# A nanobody against a STAS/SEC14 domain-containing protein

This site asks a binder to cover nonpolar surface without stranding the charges around it. On the target, a STAS/SEC14 domain-containing protein from Polyangiaceae, a helix mixes acidic and hydrophobic side chains, with a strand and proline-rich loops nearby. Polar groups that give up water there need a partner in return.

Target sequence: MTMGRREPRGLDPGDAPPSTARPARTLQLGAHHVELEDPDTCTVRFGGDLDERDVALILDAFEAFAITRERAYLLIDLATIGRITPGARRLSGMRQLPPQYAGLTLFGGTFEQQLVAKLATMAGWLLRGRALGKPKPVCVDRERDARAWVAAQRAKR

Starting nanobody: QVQLQESGGGLVQPGGSLRLSCAASGFTFSDYAMSWVRQAPGEGREWVSAIRHDDGRTYYADSVKGRFTIARDNVKNTLYLLMDSLKSDDTAVYYCARASIDFERQTVDKIWGQGTQVTVSS

Computed backbone of the complex, before any changes:
């Protein structure tokens, strides 16, 4: 445990000792929340139905997290997602993400939930992300698989 | 009251230079990372550059790397964007922005100004 506790301004990853825990700060966004982990990981957890306003709040949080970092990843946990409105699907694909955006994984949920969410994020990748050299969104079964994918992306850098 | 006021835009020829300024008031400027974003006509918002408050590390979109320089003056509470080698694709309204997370209030705080127009035309 480092003694010089600091307020998390700038979110600079210091040389803190390795930890077996993944400390995260949580931001509640309506029925949903995001878990923000240094140095580069934003995990989205749902609490039911997802509409366009919810997506806007989540993406605003991701942008604010990413703005002071070299790169940032989105991990999308579908386990507790409800219905996804047409507006939510559209915004998920249309919103331009900051250049620090480095990739997106989806995990958990039912097959149908993964299919809907994958199609929305793939539309955004086809519209913009491919031309910007961003990796294709990835669907995996479990959170550990999503985290392994992120670790592999970090190692390429 | 938090305010960001951009200035320094204008009409320039391709290859020209401009310096944008953003005067900040109503908050402790030195405590916040700051960024520039731009919006071309008929386009969505494009993130351009950011500078950290703590170590001054800077970040740039690939489209502007090597041509633009972000800087801050914490004494004057002013953010700058120095734009060199301007191209027609740089034509946009440029906004100074502060985006931060307030964990106590459980909000994302997005603040930006009115923007300043940059037009690059032959």
């Amino acid at each position: 445990m480092t003694m010089g506790r600091r307020e998390p301004r700038g979110l600079d990853p210091g040389d803190a000792p390795p930890s077996t825990a993944r400390p995260a700060r949580t931001l509640q966004l309506g029925a949903h929340h995001v878990e923000l982990e240094d140095p580069d990981t934003c995990t989205v957890r749902f609490g039911g139905d997802l509409d366009e306003r919810d997506v806007a709040l989540i993406l605003d949080a991701f942008e604010a997290f990413a703005i002071t970092r070299e790169r940032a990843y989105l991990l999308i946990d579908l386990a507790t997602i409800g219905r996804i409105t047409p507006g939510a699907r559209r915004l998920s694909g249309m919103r331009q993400l900051p250049p620090q955006y480095a990739g997106l994984t989806l995990f958990g949920g039912t097959f149908e939930q993964q299919l809907v969410a994958k199609l929305a994020t793939m539309a955004g990748w086809l519209l913009r992300g491919r031309a910007l050299g961003k990796p294709k969104p990835v669907c995996v079964d479990r959170e550990r698989d999503a985290r392994a994918w992120v670790a592999a992306q970090r190692a390429k850098r | 009251q938090v305010q960001l006021q951009e200035s320094g835009g204008g009409l320039v020829q391709p290859g020209g230079s401009l310096r944008l300024s953003c005067a900040a008031s109503g908050f402790t400027f030195s405590d916040y990372a700051m960024s520039w974003v731009r919006q071309a006509p008929g386009e969505g918002r494009e993130w351009v550059s950011a500078i950290r408050h703590d170590d001054g590390r800077t970040y740039y979109a690939d489209s502007v790397k090597g041509r633009f320089t972000i800087a801050r003056d914490n004494v004057k509470n002013t953010l700058y964007l120095l734009m060199d080698s301007l191209k027609s694709d740089d034509t946009a309204v440029y906004y100074c922005a502060r985006a931060s997370i307030d964990f106590e209030r459980q909000t994302v705080d997005k603040i930006w100004g009115q923007g300043t127009q940059v037009t690059v035309s032959s």

Residues are numbered sequentially along each chain, not by an antibody convention. All structures and binding effects here are computed, not measured, and may be mistaken.

## CDR3 along the strand and helix

The first candidate, F103Y, adds a hydroxyl to a CDR3 ring that lies against target Arg25, Thr26 and Leu36. Computed binding is essentially unchanged. The tyrosine retains target Arg25 and Leu36 but loses Thr26, and the hydroxyl appears to add nothing useful. The starting nanobody remains the working design.

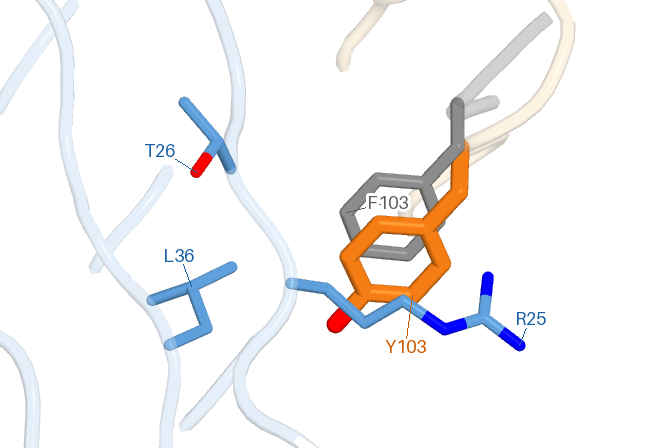
F103Y beside target Arg25, Thr26 and Leu36, with the old side chain gray, the new one orange and target residues blue. Dashes in these pictures mark polar contacts in a single prediction; only those that persist from model to model count as bonds in the text.

V108Y puts an aromatic ring where the binder's valine rests on Asp60 and Ala61 of the target helix. By the model, this candidate is far less likely to bind, and it is dropped. No reliable pose emerges, so crowding against the helix is only a plausible explanation.

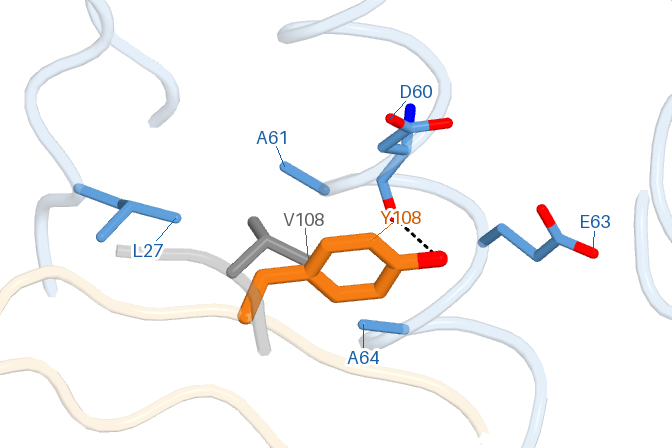
V108Y with target Leu27, Asp60, Ala61, Glu63 and Ala64.

Binder Gln106 touches target Leu27 and hydrogen-bonds to the backbone of Thr26 and Gln28, and Q106N shortens it by a methylene. Predicted binding holds about level, so glutamine stays. Asparagine gives up the bond to target Thr26 but keeps the one to Gln28 and lies against both Leu27 and Gln28, which may compensate.

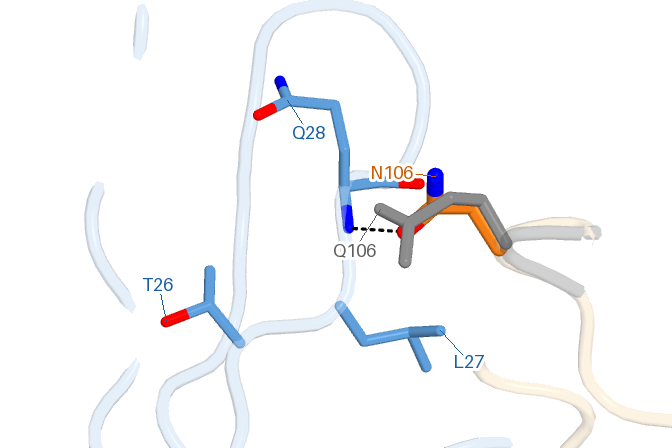
Q106N alongside target Thr26, Leu27 and Gln28.

V108W replaces the valine over target Asp60 and Ala61 with tryptophan. Computed binding goes down sharply, and valine is retained. Again the nanobody cannot be placed with confidence. Taken with tyrosine, this suggests too little room for a large ring.

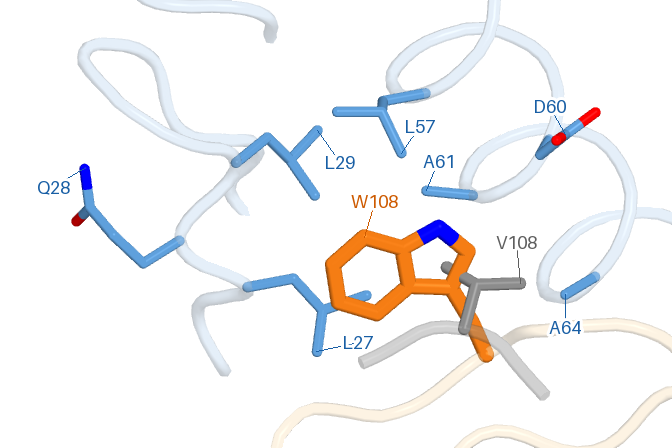
V108W among target Leu27, Leu57, Asp60, Ala61 and Ala64.

## CDR2 at the end of the helix

Y59E introduces an acid where the binder's tyrosine leans on target Thr68, Arg69 and Glu70. The substitution is predicted to destabilize the complex severely and is discarded. There is no dependable pose to inspect, but a carboxylate near target Glu70 could well be repelled.

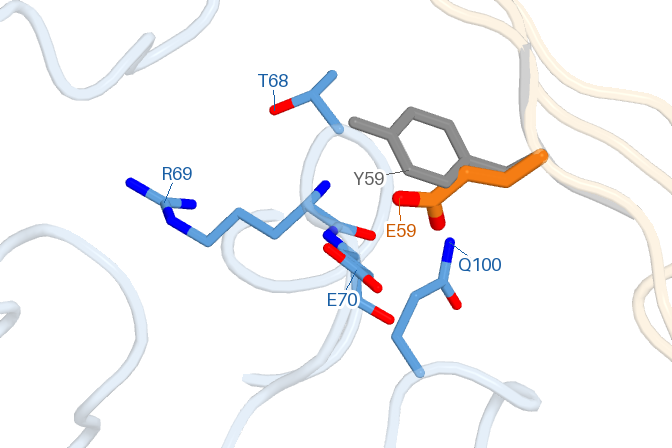
Y59E laid onto the earlier design's pose, with target Thr68, Arg69, Glu70 and Gln100.

Binder Arg52 lies against target Thr68 and donates a hydrogen bond to its backbone. With R52L, the nanobody is less likely to bind, by the model, so arginine stays. Leucine preserves the contact but cannot make the hydrogen bond, which probably accounts for the cost.

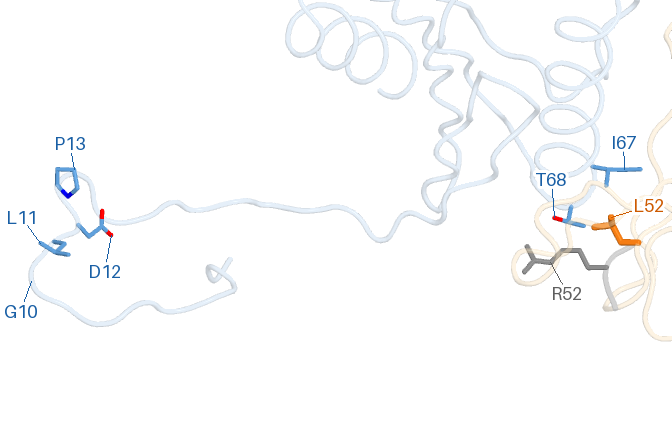
R52L near target Asp12, Pro13, Ile67 and Thr68.

D31K/Y59A reverses the charge of a CDR1 residue with no persistent target contact and removes the ring beside target Thr68, Arg69 and Glu70. Computed binding goes up, and this becomes the working design. Binder Lys31 has no steady partner yet, Ala59 just grazes target Pro99 and Gln100, and binder Arg52 gains contact with target Arg69. Removing the ring may let CDR2 settle, or the added positive charge may suit an acidic surface. The two contributions cannot be separated.

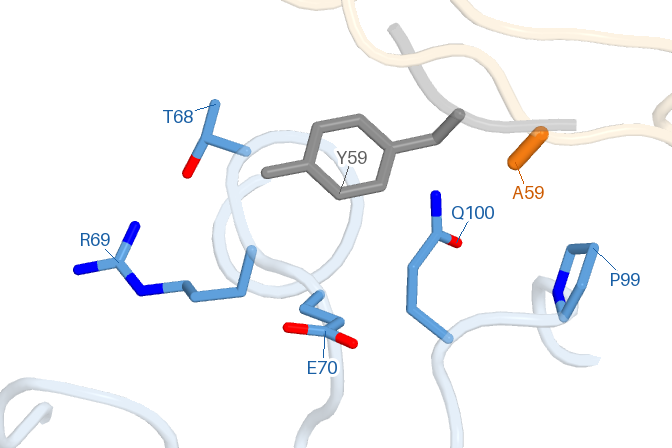
Y59A with target Thr68, Arg69, Glu70, Pro99 and Gln100.

## The tip and flank of CDR3

E104A removes a CDR3 carboxylate that has no lasting contact with the target. The model finds the candidate about as likely to bind as before, and it is not adopted. Alanine finds no partner either, as expected if this position faces solvent.

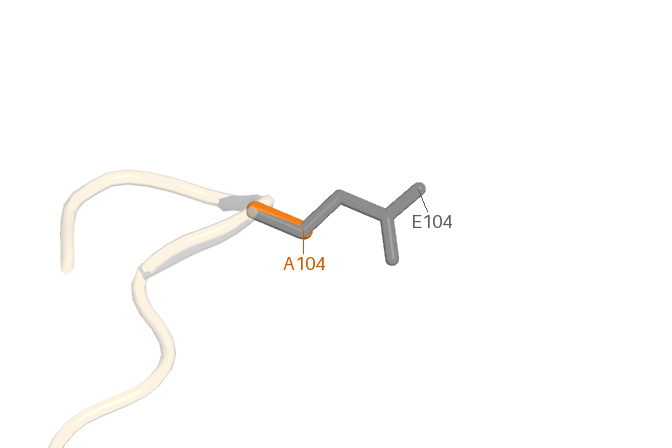
E104A, with no target residue close enough to be drawn.

F103T/V108N puts polar side chains in place of both the ring on target Arg25, Thr26 and Leu36 and the valine on target Asp60 and Ala61. Computed binding falls steeply, and neither substitution is kept. The pose is uncertain. Lost hydrophobic packing is a reasonable guess, though either change could be chiefly responsible.

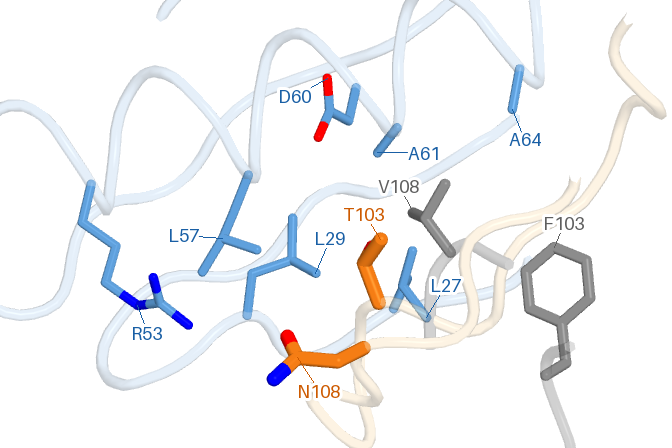
F103T/V108N laid onto the earlier design's pose, with target Leu27, Leu57, Asp60, Ala61 and Ala64.

V108Y is now made in the D31K/Y59A background, where valine still sits on target Asp60 and Ala61. It is predicted to destabilize the complex greatly and is set aside. This time the tyrosine has a defined place, touching target Leu27, Asp60, Ala61 and Ala64 and hydrogen-bonding to the Leu57 backbone. However, binder Arg52 comes away from target Thr68 and Arg69, and binder Trp47 loses its backbone hydrogen bond to target Gln96. The ring seems to make room for itself at the expense of contacts elsewhere.

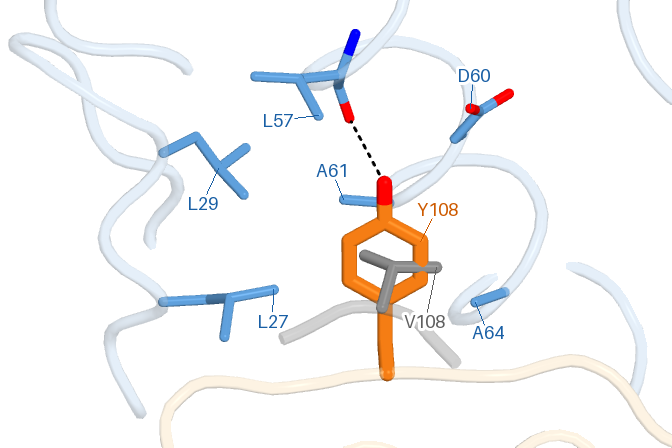
V108Y surrounded by target Leu27, Leu29, Leu57, Asp60, Ala61 and Ala64.

## CDR2 and the target loops

R52Y exchanges the arginine lying along target Thr68 and Arg69 for tyrosine. Binding becomes much less likely, by the model, and the working design stands. The ring only brushes those residues, the pose shifts, and binder Arg57 loses its salt bridge to target Glu70. A rigid ring apparently cannot follow the path of the flexible arginine.

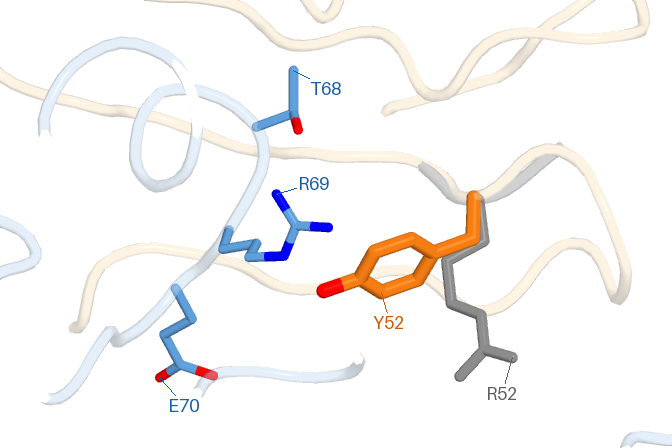
R52Y with target Thr68, Arg69 and Glu70, the old binder laid onto the new pose.

D54Y places a tyrosine where the binder's aspartate has no regular partner. This is predicted to stabilize the complex and is carried forward. The ring meets target Pro17 and Pro18, while its hydroxyl bonds to the backbone of target Thr68. Binder Arg52 and His53 also gain hydrogen bonds, to the backbones of target Arg69 and Asp15 respectively. Aromatic faces pair well with proline, so the tyrosine probably helps by bridging the target's N-terminal loop and helix.

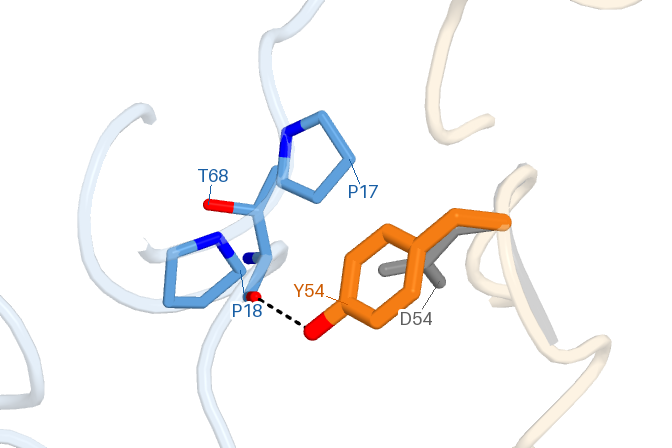
D54Y with target Pro17, Pro18 and Thr68, the old binder laid onto the new pose.

R57S cuts back the binder arginine that forms a salt bridge with target Glu70. Computed binding goes down, so the substitution is left behind. Serine makes no sustained contact, and binder His53 moves its hydrogen bond from target Asp15 to Gly14. The missing charge pair is the simplest explanation.

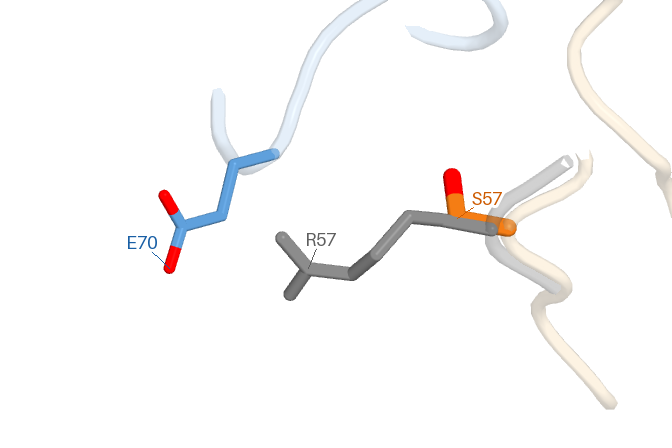
R57S opposite target Glu70.

R57F offers target Glu70 an aromatic ring in place of the same salt bridge. The model makes this candidate less likely to bind, and arginine is kept. Phenylalanine does reach the glutamate but cannot balance its charge, and binder Tyr54 loses its bond to target Thr68. Together with serine, this suggests that size alone cannot replace the positive charge.

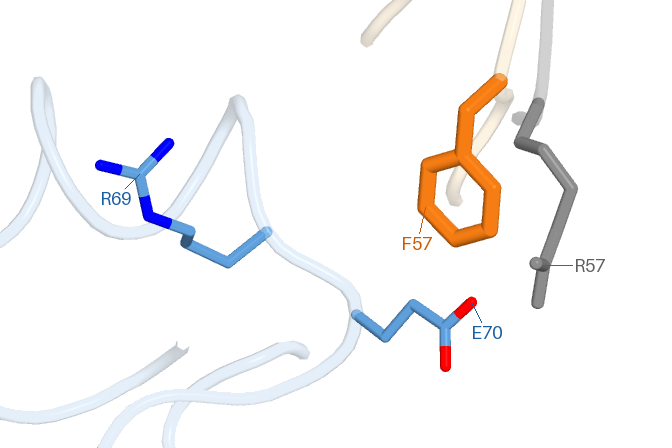
R57F next to target Arg69 and Glu70.

## The helix face and its neighbouring loops

At the base of CDR3, A99W enlarges an alanine that only skims target Asp15, Ala64 and Ile67. The nanobody is more likely to bind, by the model, and tryptophan joins the working design. The indole spreads over target Asp60, Glu63 and Ala64, while framework Trp47 trades contact with target Pro99 for Glu63, Gln96 and Leu97. Binder Lys110 also no longer sits close to the like charge of target Arg95. The ring probably fills space that alanine leaves empty.

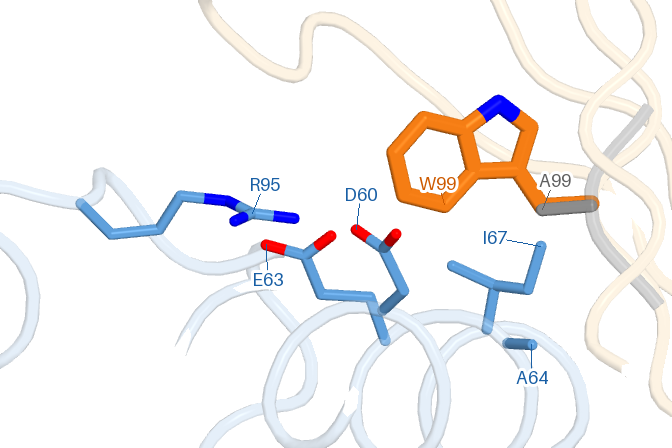
A99W with target Asp60, Glu63, Ala64, Ile67 and Arg95.

In CDR1, A33D adds a carboxylate to a residue whose backbone hydrogen-bonds to target Asp15. Computed binding goes down a long way, and alanine stays. The aspartate touches target Thr68, but the backbone bond is gone, and binder Thr28 and Lys31 lose their bonds to target Asp12. Repulsion from this acidic loop is a likely cause.

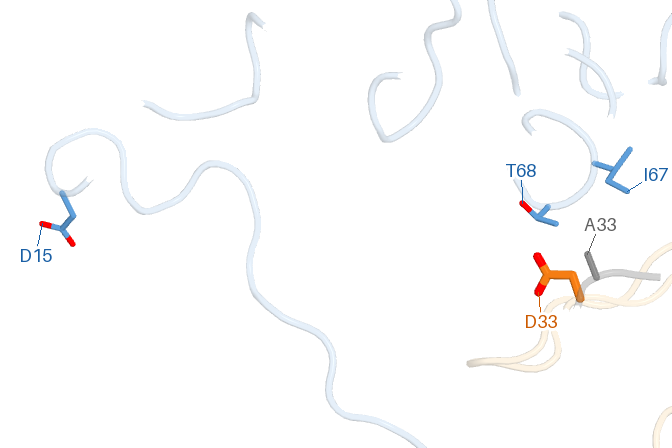
A33D near target Asp15, Ile67 and Thr68.

Y32F removes the hydroxyl from a binder tyrosine that contacts target Asp12, Gly14 and Asp15, with hydrogen bonds to Asp12 and the Gly14 backbone. The predicted stability of the complex hardly moves, and tyrosine is retained. Phenylalanine keeps only the contact with target Gly14. The contacts do not explain this tolerance, though exposed hydrogen bonds often gain little over bonds to water.

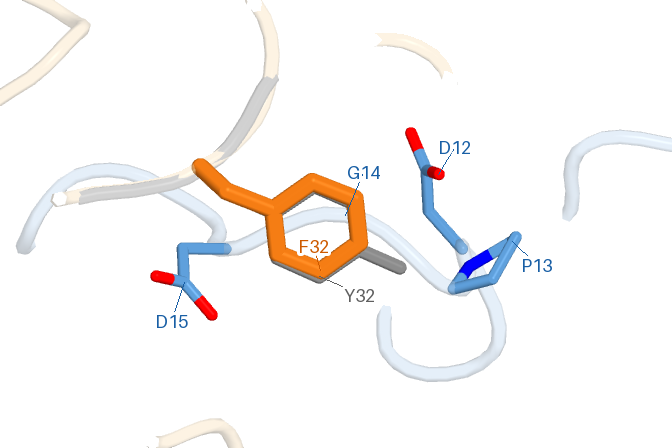
Y32F beside target Asp12, Pro13, Gly14 and Asp15.

R52I replaces an arginine that by now rests on target Thr68 and Arg69, bonds to the Arg69 backbone and pairs with Glu70. It is predicted to destabilize the complex and is not taken up. Isoleucine maintains the packing without the polar interactions, and binder Thr28 and Lys31 release target Asp12. As with leucine, nonpolar contact alone seems insufficient.

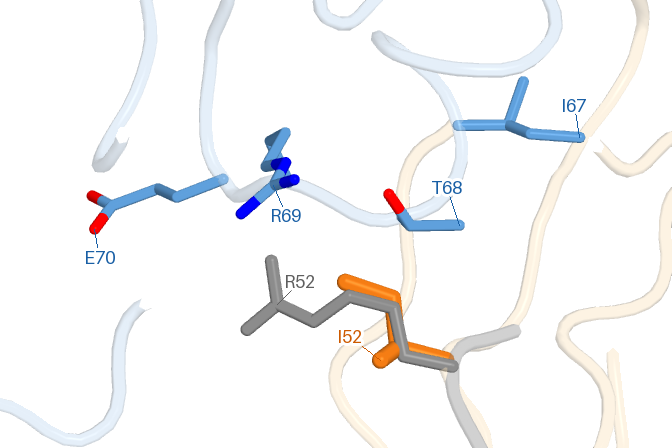
R52I with target Ile67, Thr68, Arg69 and Glu70.

## The whole interface

The best design carries D31K/D54Y/Y59A/A99W. By the model, it is far more likely to bind than the starting nanobody, and its interface is predicted with confidence.

Final sequence: QVQLQESGGGLVQPGGSLRLSCAASGFTFSKYAMSWVRQAPGEGREWVSAIRHYDGRTAYADSVKGRFTIARDNVKNTLYLLMDSLKSDDTAVYYCARWSIDFERQTVDKIWGQGTQVTVSS

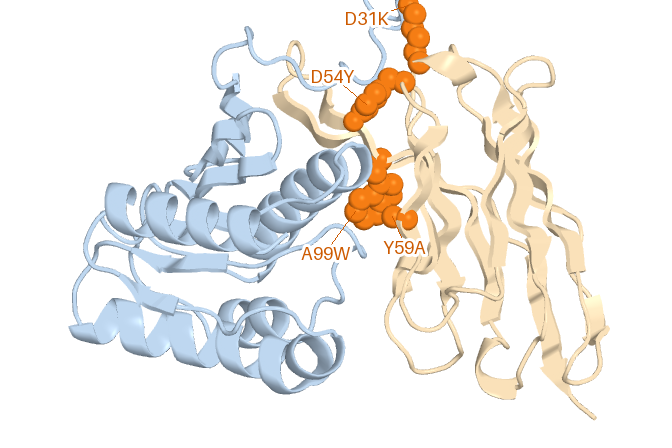
The final complex, with the target pale blue, the binder pale orange and the side chains changed by D31K/D54Y/Y59A/A99W as orange spheres.

The predictions favor aromatic side chains where there is room for them: binder Tyr54 against the target's prolines and binder Trp99 across its helix. They also favor arginine at binder positions 52 and 57, where long, positive side chains reach target Glu70, and a compact valine at binder position 108. Binder Lys31 and Ala59 are supported only as a pair, and in the final model they meet the target's N-terminal loop and its Pro99 and Gln100, respectively.

Along the target strand, computed binding tolerates phenylalanine or tyrosine at binder position 103 and either amide at 106, while in CDR1 the hydroxyl at 32 looks dispensable. Binder Trp47 and Ile101 supply further packing, and Arg45 and Lys110 pair with the acids of the target helix, but none of these is tested by substitution.

On the binder, the predictions argue against large rings at position 108, acids at 33 or 59, and uncharged replacements at 52 or 57. Overall, they favor filling open space and pairing the target's acids while leaving the neighbouring loops seated.